# Mutating a nanobody against a Lachnospiraceae DUF4397 domain-containing protein

Target, possibly one domain of the full protein: MMDFDQEDYGLIADSEEERSIGPFARVRFMHAASGYGPMNIHVDDLAVNQLNFGTASTFATIPDGFAMVTISSSRMPRVALIRRNMLFPAGSVLTAVIVNSPDGLDLKLIPEL

Starting nanobody, numbered sequentially along the chain: QVQLVESGGGLVQAGGSLRLSCAASGSISSDNFMGWYRQAPGKQRELVATIDIDGETDYADSVKGRFTISRDNAKNTVYLQMNSLKPEDTAVYYCRHGEYDGAVYYAYWGQGTQVTVSS

Computed backbone of the complex, before any changes:
Amino acid sequence: MMDFDQEDYGLIADSEEERSIGPFARVRFMHAASGYGPMNIHVDDLAVNQLNFGTASTFATIPDGFAMVTISSSRMPRVALIRRNMLFPAGSVLTAVIVNSPDGLDLKLIPEL
Amino acid sequence: QVQLVESGGGLVQAGGSLRLSCAASGSISSDNFMGWYRQAPGKQRELVATIDIDGETDYADSVKGRFTISRDNAKNTVYLQMNSLKPEDTAVYYCRHGEYDGAVYYAYWGQGTQVTVSS
Repeated sequence: MMDFDQEDYGLIADSEEERSIGPFARVRFMHAASGYGPMNIHVDDLAVNQLNFGTASTFATIPDGFAMVTISSSRMPRVALIRRNMLFPAGSVLTAVIVNSPDGLDLKLIPEL
Repeated sequence: QVQLVESGGGLVQAGGSLRLSCAASGSISSDNFMGWYRQAPGKQRELVATIDIDGETDYADSVKGRFTISRDNAKNTVYLQMNSLKPEDTAVYYCRHGEYDGAVYYAYWGQGTQVTVSS
């Protein structure tokens, strides 16, 4: 009989893939762009859906380094309002704020500490 | 590379109508979307209407029911029919074209066309 001991099964499968990764960044998104409806945000594999004006998402952990950020209207998710390669420094904790700008929308990364 | 040529702006009295056109030319991806933005003096540029390659549309609340966006895919041209115009619609109107070519995204802006609505 083979029992799944904690040492044999859970520790090997998931934790070993994460051991080689470097530091992380933590990010949340805040929708501060008046006149726009709910937004969808993608950062590589991370997705935030239906982010309403005046609200912020929870924090998510992503790898450090460059990542492609795409912001779209939740009503037309394939229409990119912003698509930008952005740097997420190792160990950083950031609020990414979506704001009105002279060119429509802008995205500003603000360090929390 | 995509070039955008806007036309149809002008002066109109309140309650009137205008039709804007924006023709896209050059090397155009089949995975594209087009739209209209506007910028009034002293204000930020705002989205007015957008349309994707399949004809799906969205509008700013301030123009719903008065403005209609449409496109002719064979001509790569987008139109904005503006009815029941109000003085607050006075702005420079900009065409935007966005497209995907594989994983790469491109966005282009027109030079703008002035719309002035007199009371």

None of these binders was made or assayed; all structures and effects on binding are predictions.

## The binding loops and the target's arginines

Q: What does p.Asp58Glu + p.Tyr100Trp + p.Asp101Ile do to the starting binder?

A: The modelled interaction gets stronger, and this becomes the working design. In CDR2, Glu58 still lies against target Arg75 but trades a salt bridge there and a Met76 contact for a hydrogen bond to Ser73. In CDR3, Trp100 keeps the contact with target Arg83 and adds packing and a backbone hydrogen bond at Arg78, as its larger ring and NH donor allow. Residue 101 makes no lasting contact in either form. No single mutation can take the credit.

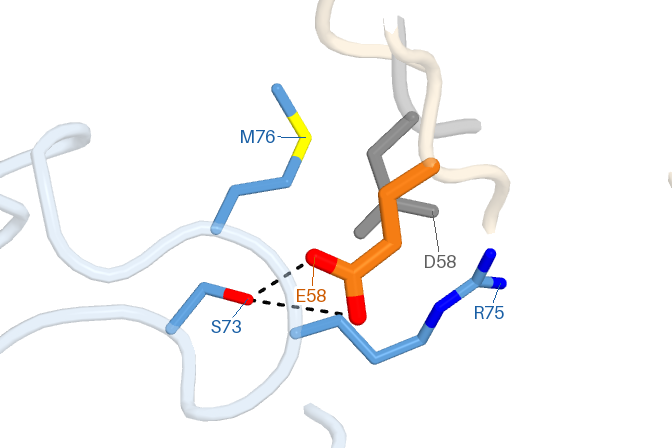
The p.Asp58Glu site, with the old side chain gray, the new one orange, and target Ser73, Arg75 and Met76 blue. These views use one predicted model apiece and draw its polar contacts as dashes; some don't hold up in repeat predictions, and the text doesn't count them.

Q: How does p.Ala103Val + p.Tyr105Ser fare in CDR3?

A: The variant is predicted to bind much more weakly and is dropped. The Ala103 backbone hydrogen-bonds to target Arg83, while Tyr105 rests on target Ala80 and Arg83 and bonds to the Ala80 backbone. The variant cannot be placed reliably, so which change matters is unclear.

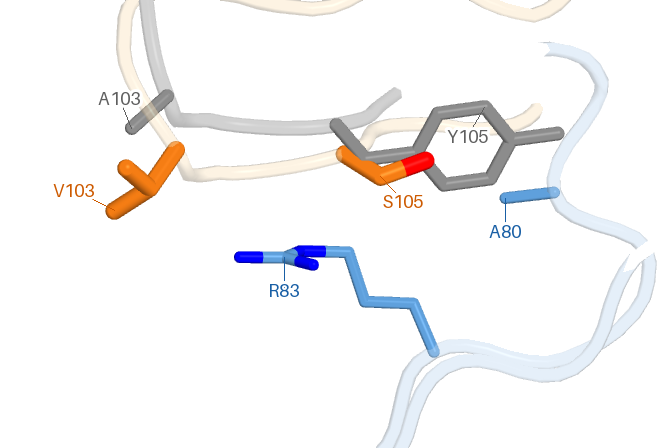
The p.Ala103Val + p.Tyr105Ser sites beside target Ala80 and Arg83.

Q: What follows from p.Phe33Leu + p.Asp52Leu?

A: The modelled interaction gets far weaker, and the working design stays. Phe33 in CDR1 covers target Arg78, Val79 and Ala80, and Asp52 in CDR2 touches target Met76. Leucine offers neither a flat ring nor a charge, though without a dependable model either loss is only a possible cause.

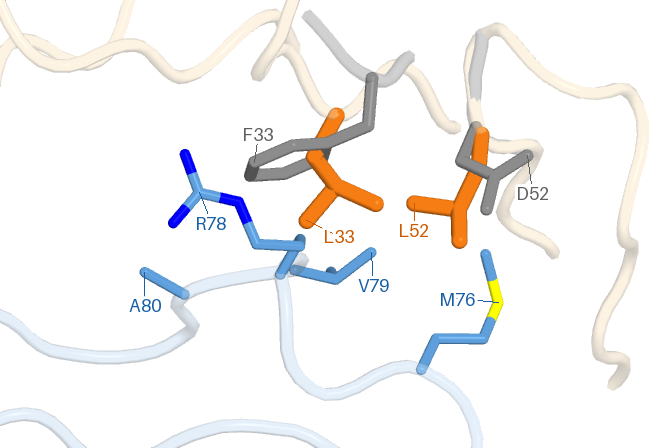
The p.Phe33Leu + p.Asp52Leu variant laid onto the earlier pose, with target Met76, Arg78, Val79 and Ala80.

Q: And p.Phe33His + p.Arg96Lys?

A: Predicted binding is about the same, and neither mutation is adopted. His33 touches only target Val79, which binder Thr50 no longer reaches. In CDR3, Lys96 preserves arginine's hydrogen bond to the target Ala80 backbone. A smaller ring and another positive donor seem adequate together.

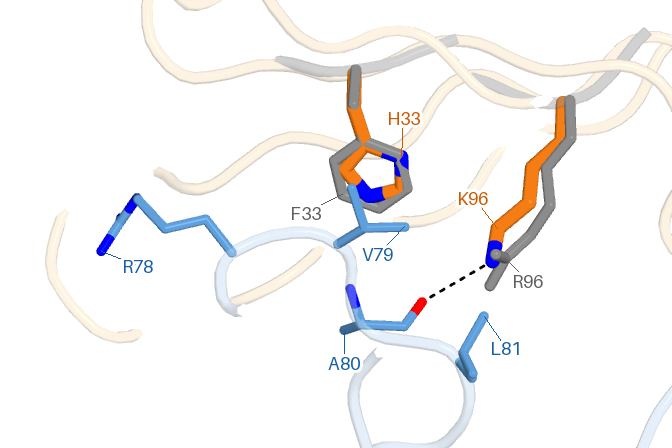
The p.Phe33His + p.Arg96Lys sites with target Arg78, Val79, Ala80 and Leu81.

Q: What is the effect of p.Asp31Asn + p.Trp100Tyr + p.Val104Asp?

A: This binder is predicted to bind far more weakly and is set aside. Asp31 in CDR1 forms a salt bridge with target Arg78 that neutral asparagine cannot, and Trp100 engages the same arginine. Val104 in CDR3 has no regular partner. A looser hold on that arginine is plausible, but no trustworthy structure shows it.

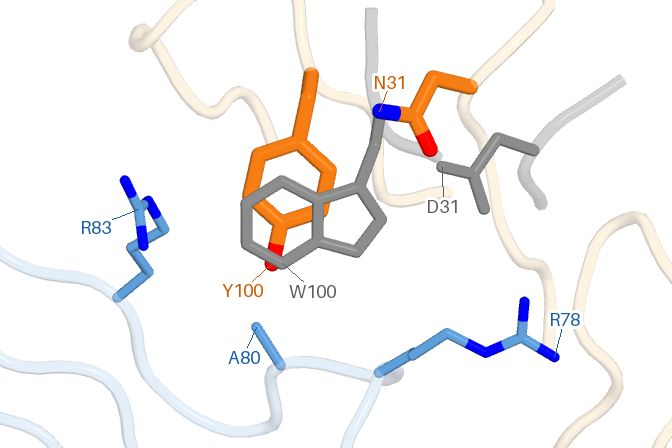
The p.Asp31Asn + p.Trp100Tyr sites near target Arg78, Ala80 and Arg83.

Q: How does the binder respond to p.Phe33Tyr + p.Glu58Asp?

A: The modelled interaction gets weaker, so both are discarded. Tyr33 hydrogen-bonds to target Arg78 but leaves Ala80, and Asp58 regains the target Arg75 salt bridge and Met76 contact. However, binder Lys64 comes near that similarly charged arginine, Thr50 loses target Val79, and Tyr105 loses target Arg83. These costs may outweigh the new polar contacts.

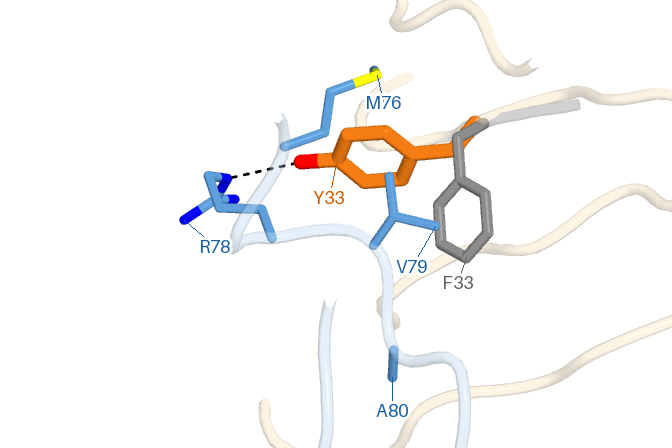
The p.Phe33Tyr site with target Met76, Arg78, Val79 and Ala80.

## CDR2 and target Met76

Q: What happens with p.Thr50Leu + p.Asp54His in CDR2?

A: The variant is predicted to bind more tightly and becomes the working design. Thr50 touches target Met76 and Val79, whereas Leu50 meets only Met76, a good hydrophobic match. His54 rests against target Arg78, where Asp54 has no stable contact.

The binder also shifts: Asp31 switches its salt bridge from target Arg78 to Arg83, Phe33 leaves target Arg78 and Ala80 for Leu81, and framework Tyr37 hydrogen-bonds to target Tyr36. The gain may reflect this whole rearrangement.

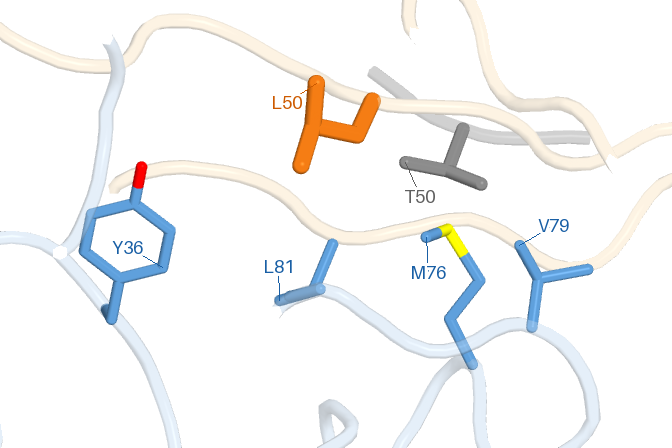
The p.Thr50Leu site among target Tyr36, Met76, Val79 and Leu81.

Q: Where does p.Asp31Asn + p.Leu50Thr lead?

A: It gives a much weaker modelled interaction and is not kept. The mutations remove the charge paired with target Arg83 and shorten the side chain against target Met76. Either could matter, and the resulting complex is too uncertain to decide.

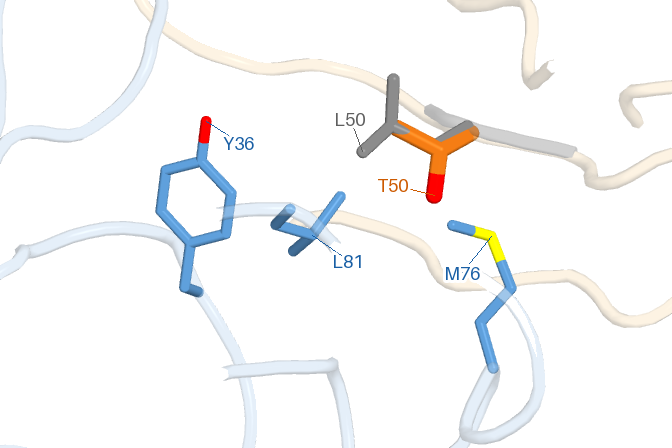
The p.Leu50Thr site, with the variant overlaid on the earlier pose beside target Tyr36, Met76 and Leu81.

Q: What about p.Ile51Val + p.Glu56Ile, both in CDR2?

A: Predicted binding weakens sharply, leaving the working design in place. Ile51 only grazes target Met76, while Glu56 lies against it and forms a salt bridge with target Arg78. Losing that charge pair seems the likelier cause, although no reliable placement emerges.

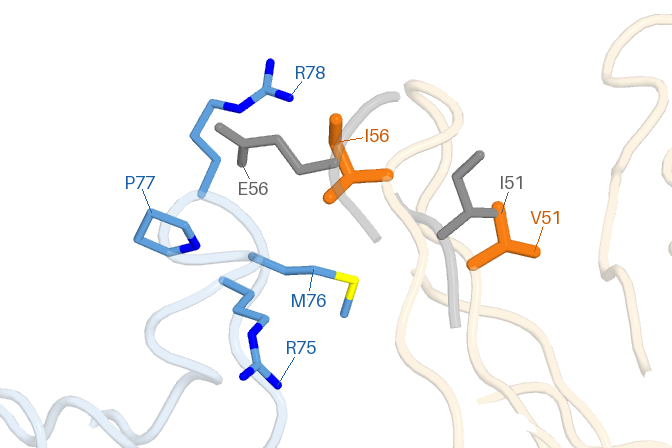
The p.Ile51Val + p.Glu56Ile sites along target Arg75, Met76, Pro77 and Arg78.

Q: How does p.Asp52Glu + p.Tyr105Ser compare?

A: It is predicted to bind much more weakly and is rejected. Asp52 fits against target Met76 and Val79, whereas Tyr105 now merely brushes target Asp103. The longer glutamate may crowd a snug site, but the variant's contacts cannot be established.

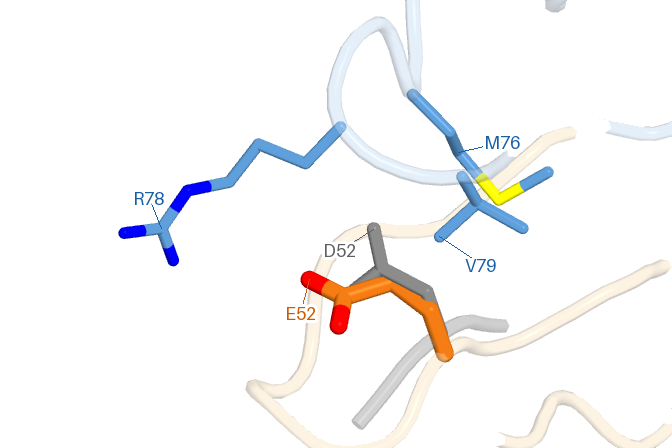
The p.Asp52Glu site facing target Met76, Arg78 and Val79.

Q: What comes of p.Asp31Glu + p.Leu50Glu?

A: The modelled interaction gets far weaker, and the pair is dropped. Residue 31 retains the charge suited to target Arg83, but Glu50 puts a carboxylate where leucine meets target Met76. Burying a charge there is probably costly, though no convincing complex is available to check.

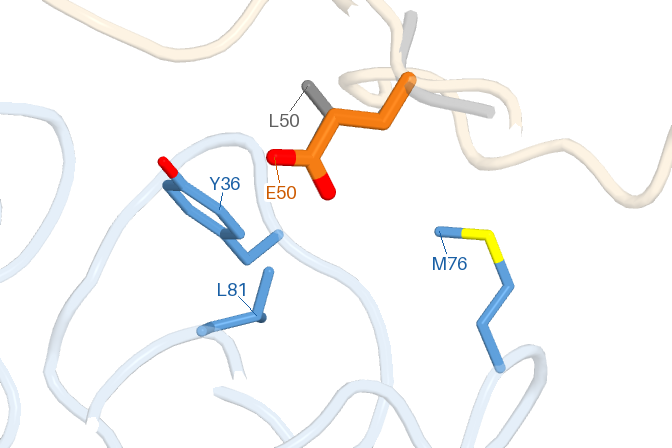
The p.Leu50Glu site with target Tyr36, Met76 and Leu81.

## CDR1 and the hydrophobic patch

Q: What does p.Phe33Ile + p.Glu56Met + p.Gly102Arg do?

A: The binder is predicted to bind far more weakly, so nothing carries forward. Phe33 spans target Met76, Val79 and Leu81, but Ile33 misses Leu81. Met56 keeps target Met76 without the Arg78 salt bridge, and CDR3 Arg102 loses glycine's backbone hydrogen bond to target Arg83. All three losses may contribute.

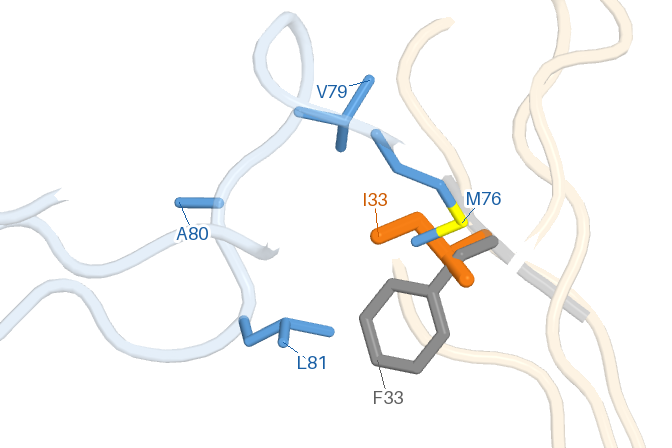
The p.Phe33Ile site beside target Met76, Val79, Ala80 and Leu81.

Q: And p.Asn32Ser + p.Phe33Met?

A: The modelled interaction gets weaker, and the working design stands. Residue 32 skims target Val79 in either form, and Met33 reaches the same target residues as phenylalanine. The contacts do not explain the decline.

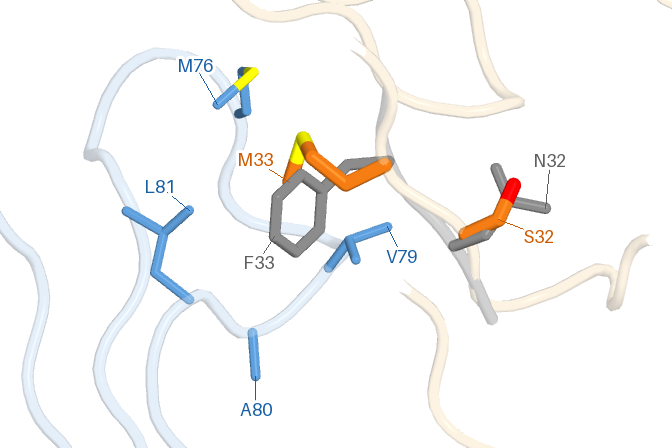
The p.Asn32Ser + p.Phe33Met sites with target Met76, Val79, Ala80 and Leu81.

Q: How does p.Asn32Asp + p.Phe33Pro + p.Gly102Ser turn out?

A: Much weaker predicted binding rules it out. Pro33 retains the hydrophobic partners, and Asp32 grazes target Ala80 instead of Val79. However, binder residues 31 and 102 both lose their bonds to target Arg83, and Trp100 loses its hydrogen bond to the target Ala80 backbone. Adding proline and removing glycine both restrict the backbone, which may distort the loops.

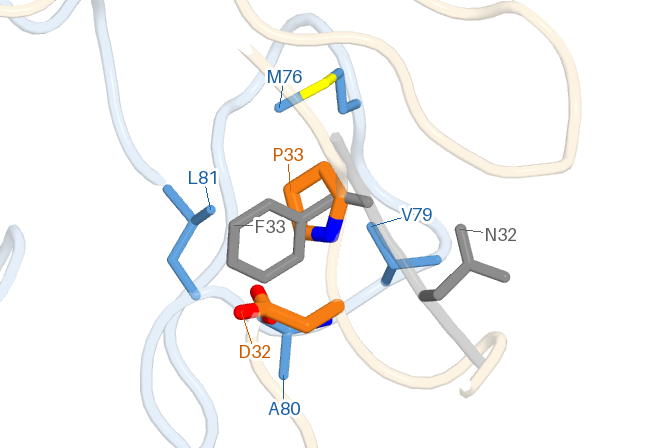
The p.Asn32Asp + p.Phe33Pro sites near target Met76, Val79, Ala80 and Leu81.

Q: What results from p.Asn32Tyr + p.Phe33Ala?

A: The modelled interaction gets much weaker, and neither is retained. Tyr32 finds no steady partner, and Ala33 reaches only target Val79. The binder shifts, with Asp31 returning from target Arg83 to Arg78 and framework Gln44 meeting target Asn100 and Ser101. Binder Tyr37 loses its bond to target Tyr36, and Asp52 leaves target Val79. The missing ring may help seat the binder.

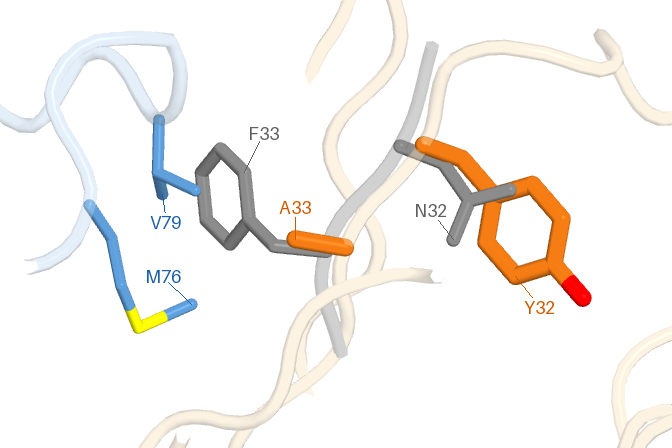
The p.Asn32Tyr + p.Phe33Ala sites, with the old binder laid onto the new pose near target Met76 and Val79.

## Around target Arg83 and Arg75

Q: What is the outcome of p.His54Asp + p.Trp100Tyr + p.Ala107Pro?

A: The variant is predicted to bind more weakly and is passed over. Trp100 covers target Ala80, Ile82 and Arg83 and bonds to the Ala80 backbone, whereas Tyr100 keeps only Arg83. Asp54 gains a salt bridge with target Arg78 as Glu56 loses its own, and Gly102 loses its bond to target Arg83. CDR3 residue 107 has no lasting contact either way. Exchanging one salt bridge for another probably cannot offset these losses.

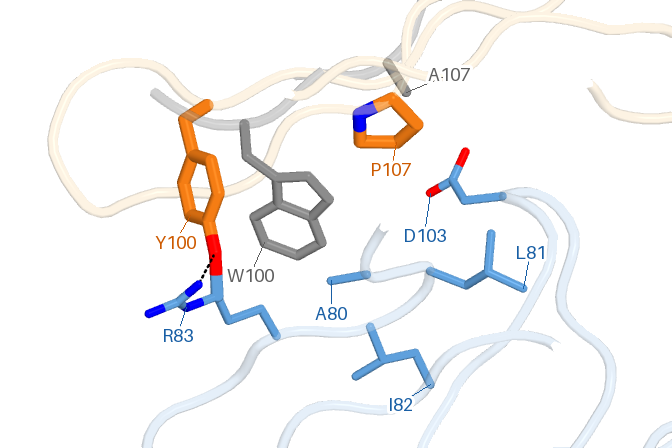
The p.Trp100Tyr + p.Ala107Pro sites with target Ala80, Leu81, Ile82, Arg83 and Asp103.

Q: How does p.Asp31Trp + p.Glu58Met fare?

A: The modelled interaction gets far weaker, so the working design remains. Asp31 pairs with target Arg83, while Glu58 pairs with target Arg75 and hydrogen-bonds to target Ser73 and the Gly37 backbone. Uncharged replacements presumably break this network, though their placement is unresolved.

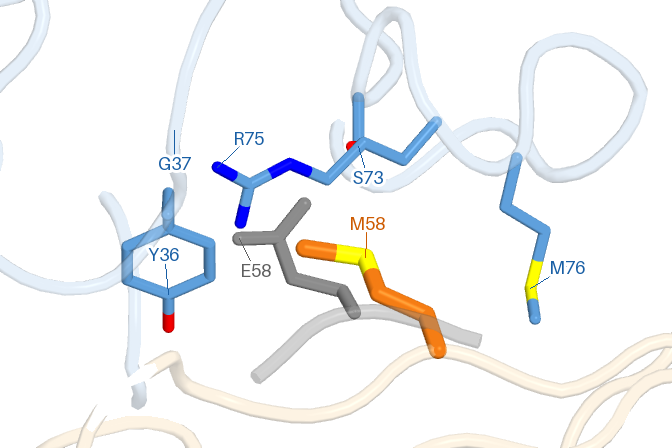
The p.Glu58Met site among target Tyr36, Gly37, Ser73, Arg75 and Met76.

Q: What happens with p.Asp31Glu + p.Tyr105Ser?

A: This variant is predicted to bind more tightly, and both mutations enter the working design. Glu31 preserves the salt bridge with target Arg83, and Ser105 gives up only a glancing contact with target Asp103, so the contacts leave the gain unexplained. The result does suggest that p.Leu50Glu and p.Asp52Glu drive the earlier declines in which they accompany these mutations.

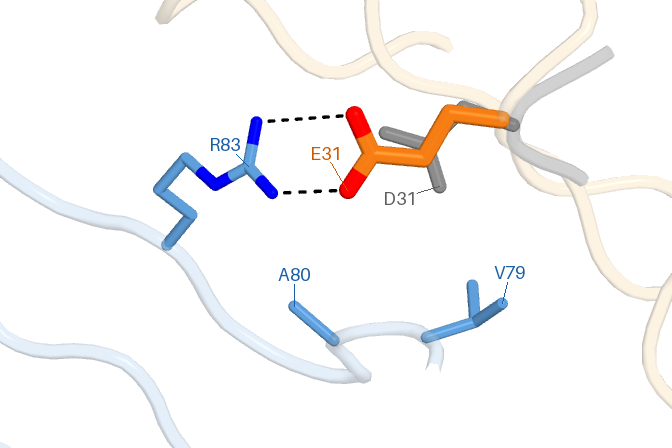
The p.Asp31Glu site beside target Val79, Ala80 and Arg83.

## The whole interface

The best design carries p.Asp31Glu + p.Thr50Leu + p.Asp54His + p.Asp58Glu + p.Tyr100Trp + p.Asp101Ile + p.Tyr105Ser. It is predicted to bind far more tightly than the start, with a confidently modelled interface.

Its sequence: QVQLVESGGGLVQAGGSLRLSCAASGSISSENFMGWYRQAPGKQRELVALIDIHGETEYADSVKGRFTISRDNAKNTVYLQMNSLKPEDTAVYYCRHGEWIGAVSYAYWGQGTQVTVSS

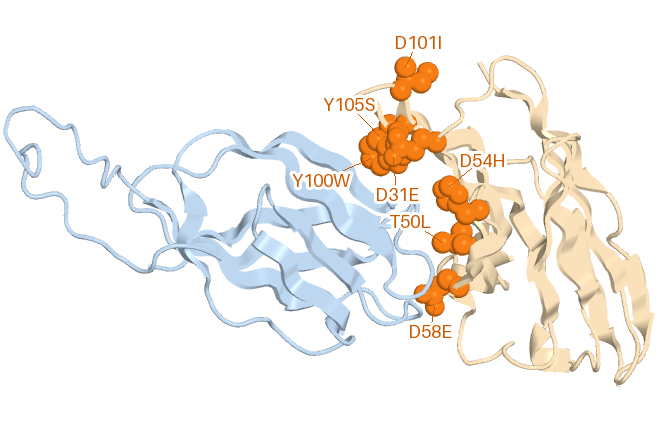
The final complex, with the target pale blue, the binder pale orange and the mutated side chains as orange spheres.

The predictions favor a hydrophobic centre, with binder Phe33 on target Val79 and Leu81, Leu50 on target Met76, and Trp100 along target Ala80 to Arg83. Around it they favor acidic side chains, pairing binder Glu31, Glu56 and Glu58 with target Arg83, Arg78 and Arg75, respectively. Compact Asp52, His54 against target Arg78, and the Gly102 backbone complete this face. Nearby, binder Tyr37 and Leu47 meet target Tyr36, while Arg96 and Trp109 hydrogen-bond to target Asp103.

Because every trial combines mutations, the preferences at single positions are inferences. The predictions argue against neutralizing the three glutamates, placing a charge at 50, lengthening Asp52, shrinking Trp100 or replacing Gly102. At 33 they favor phenylalanine, with histidine apparently tolerated in one setting, and disfavor every variant tried with tyrosine or a nonaromatic side chain.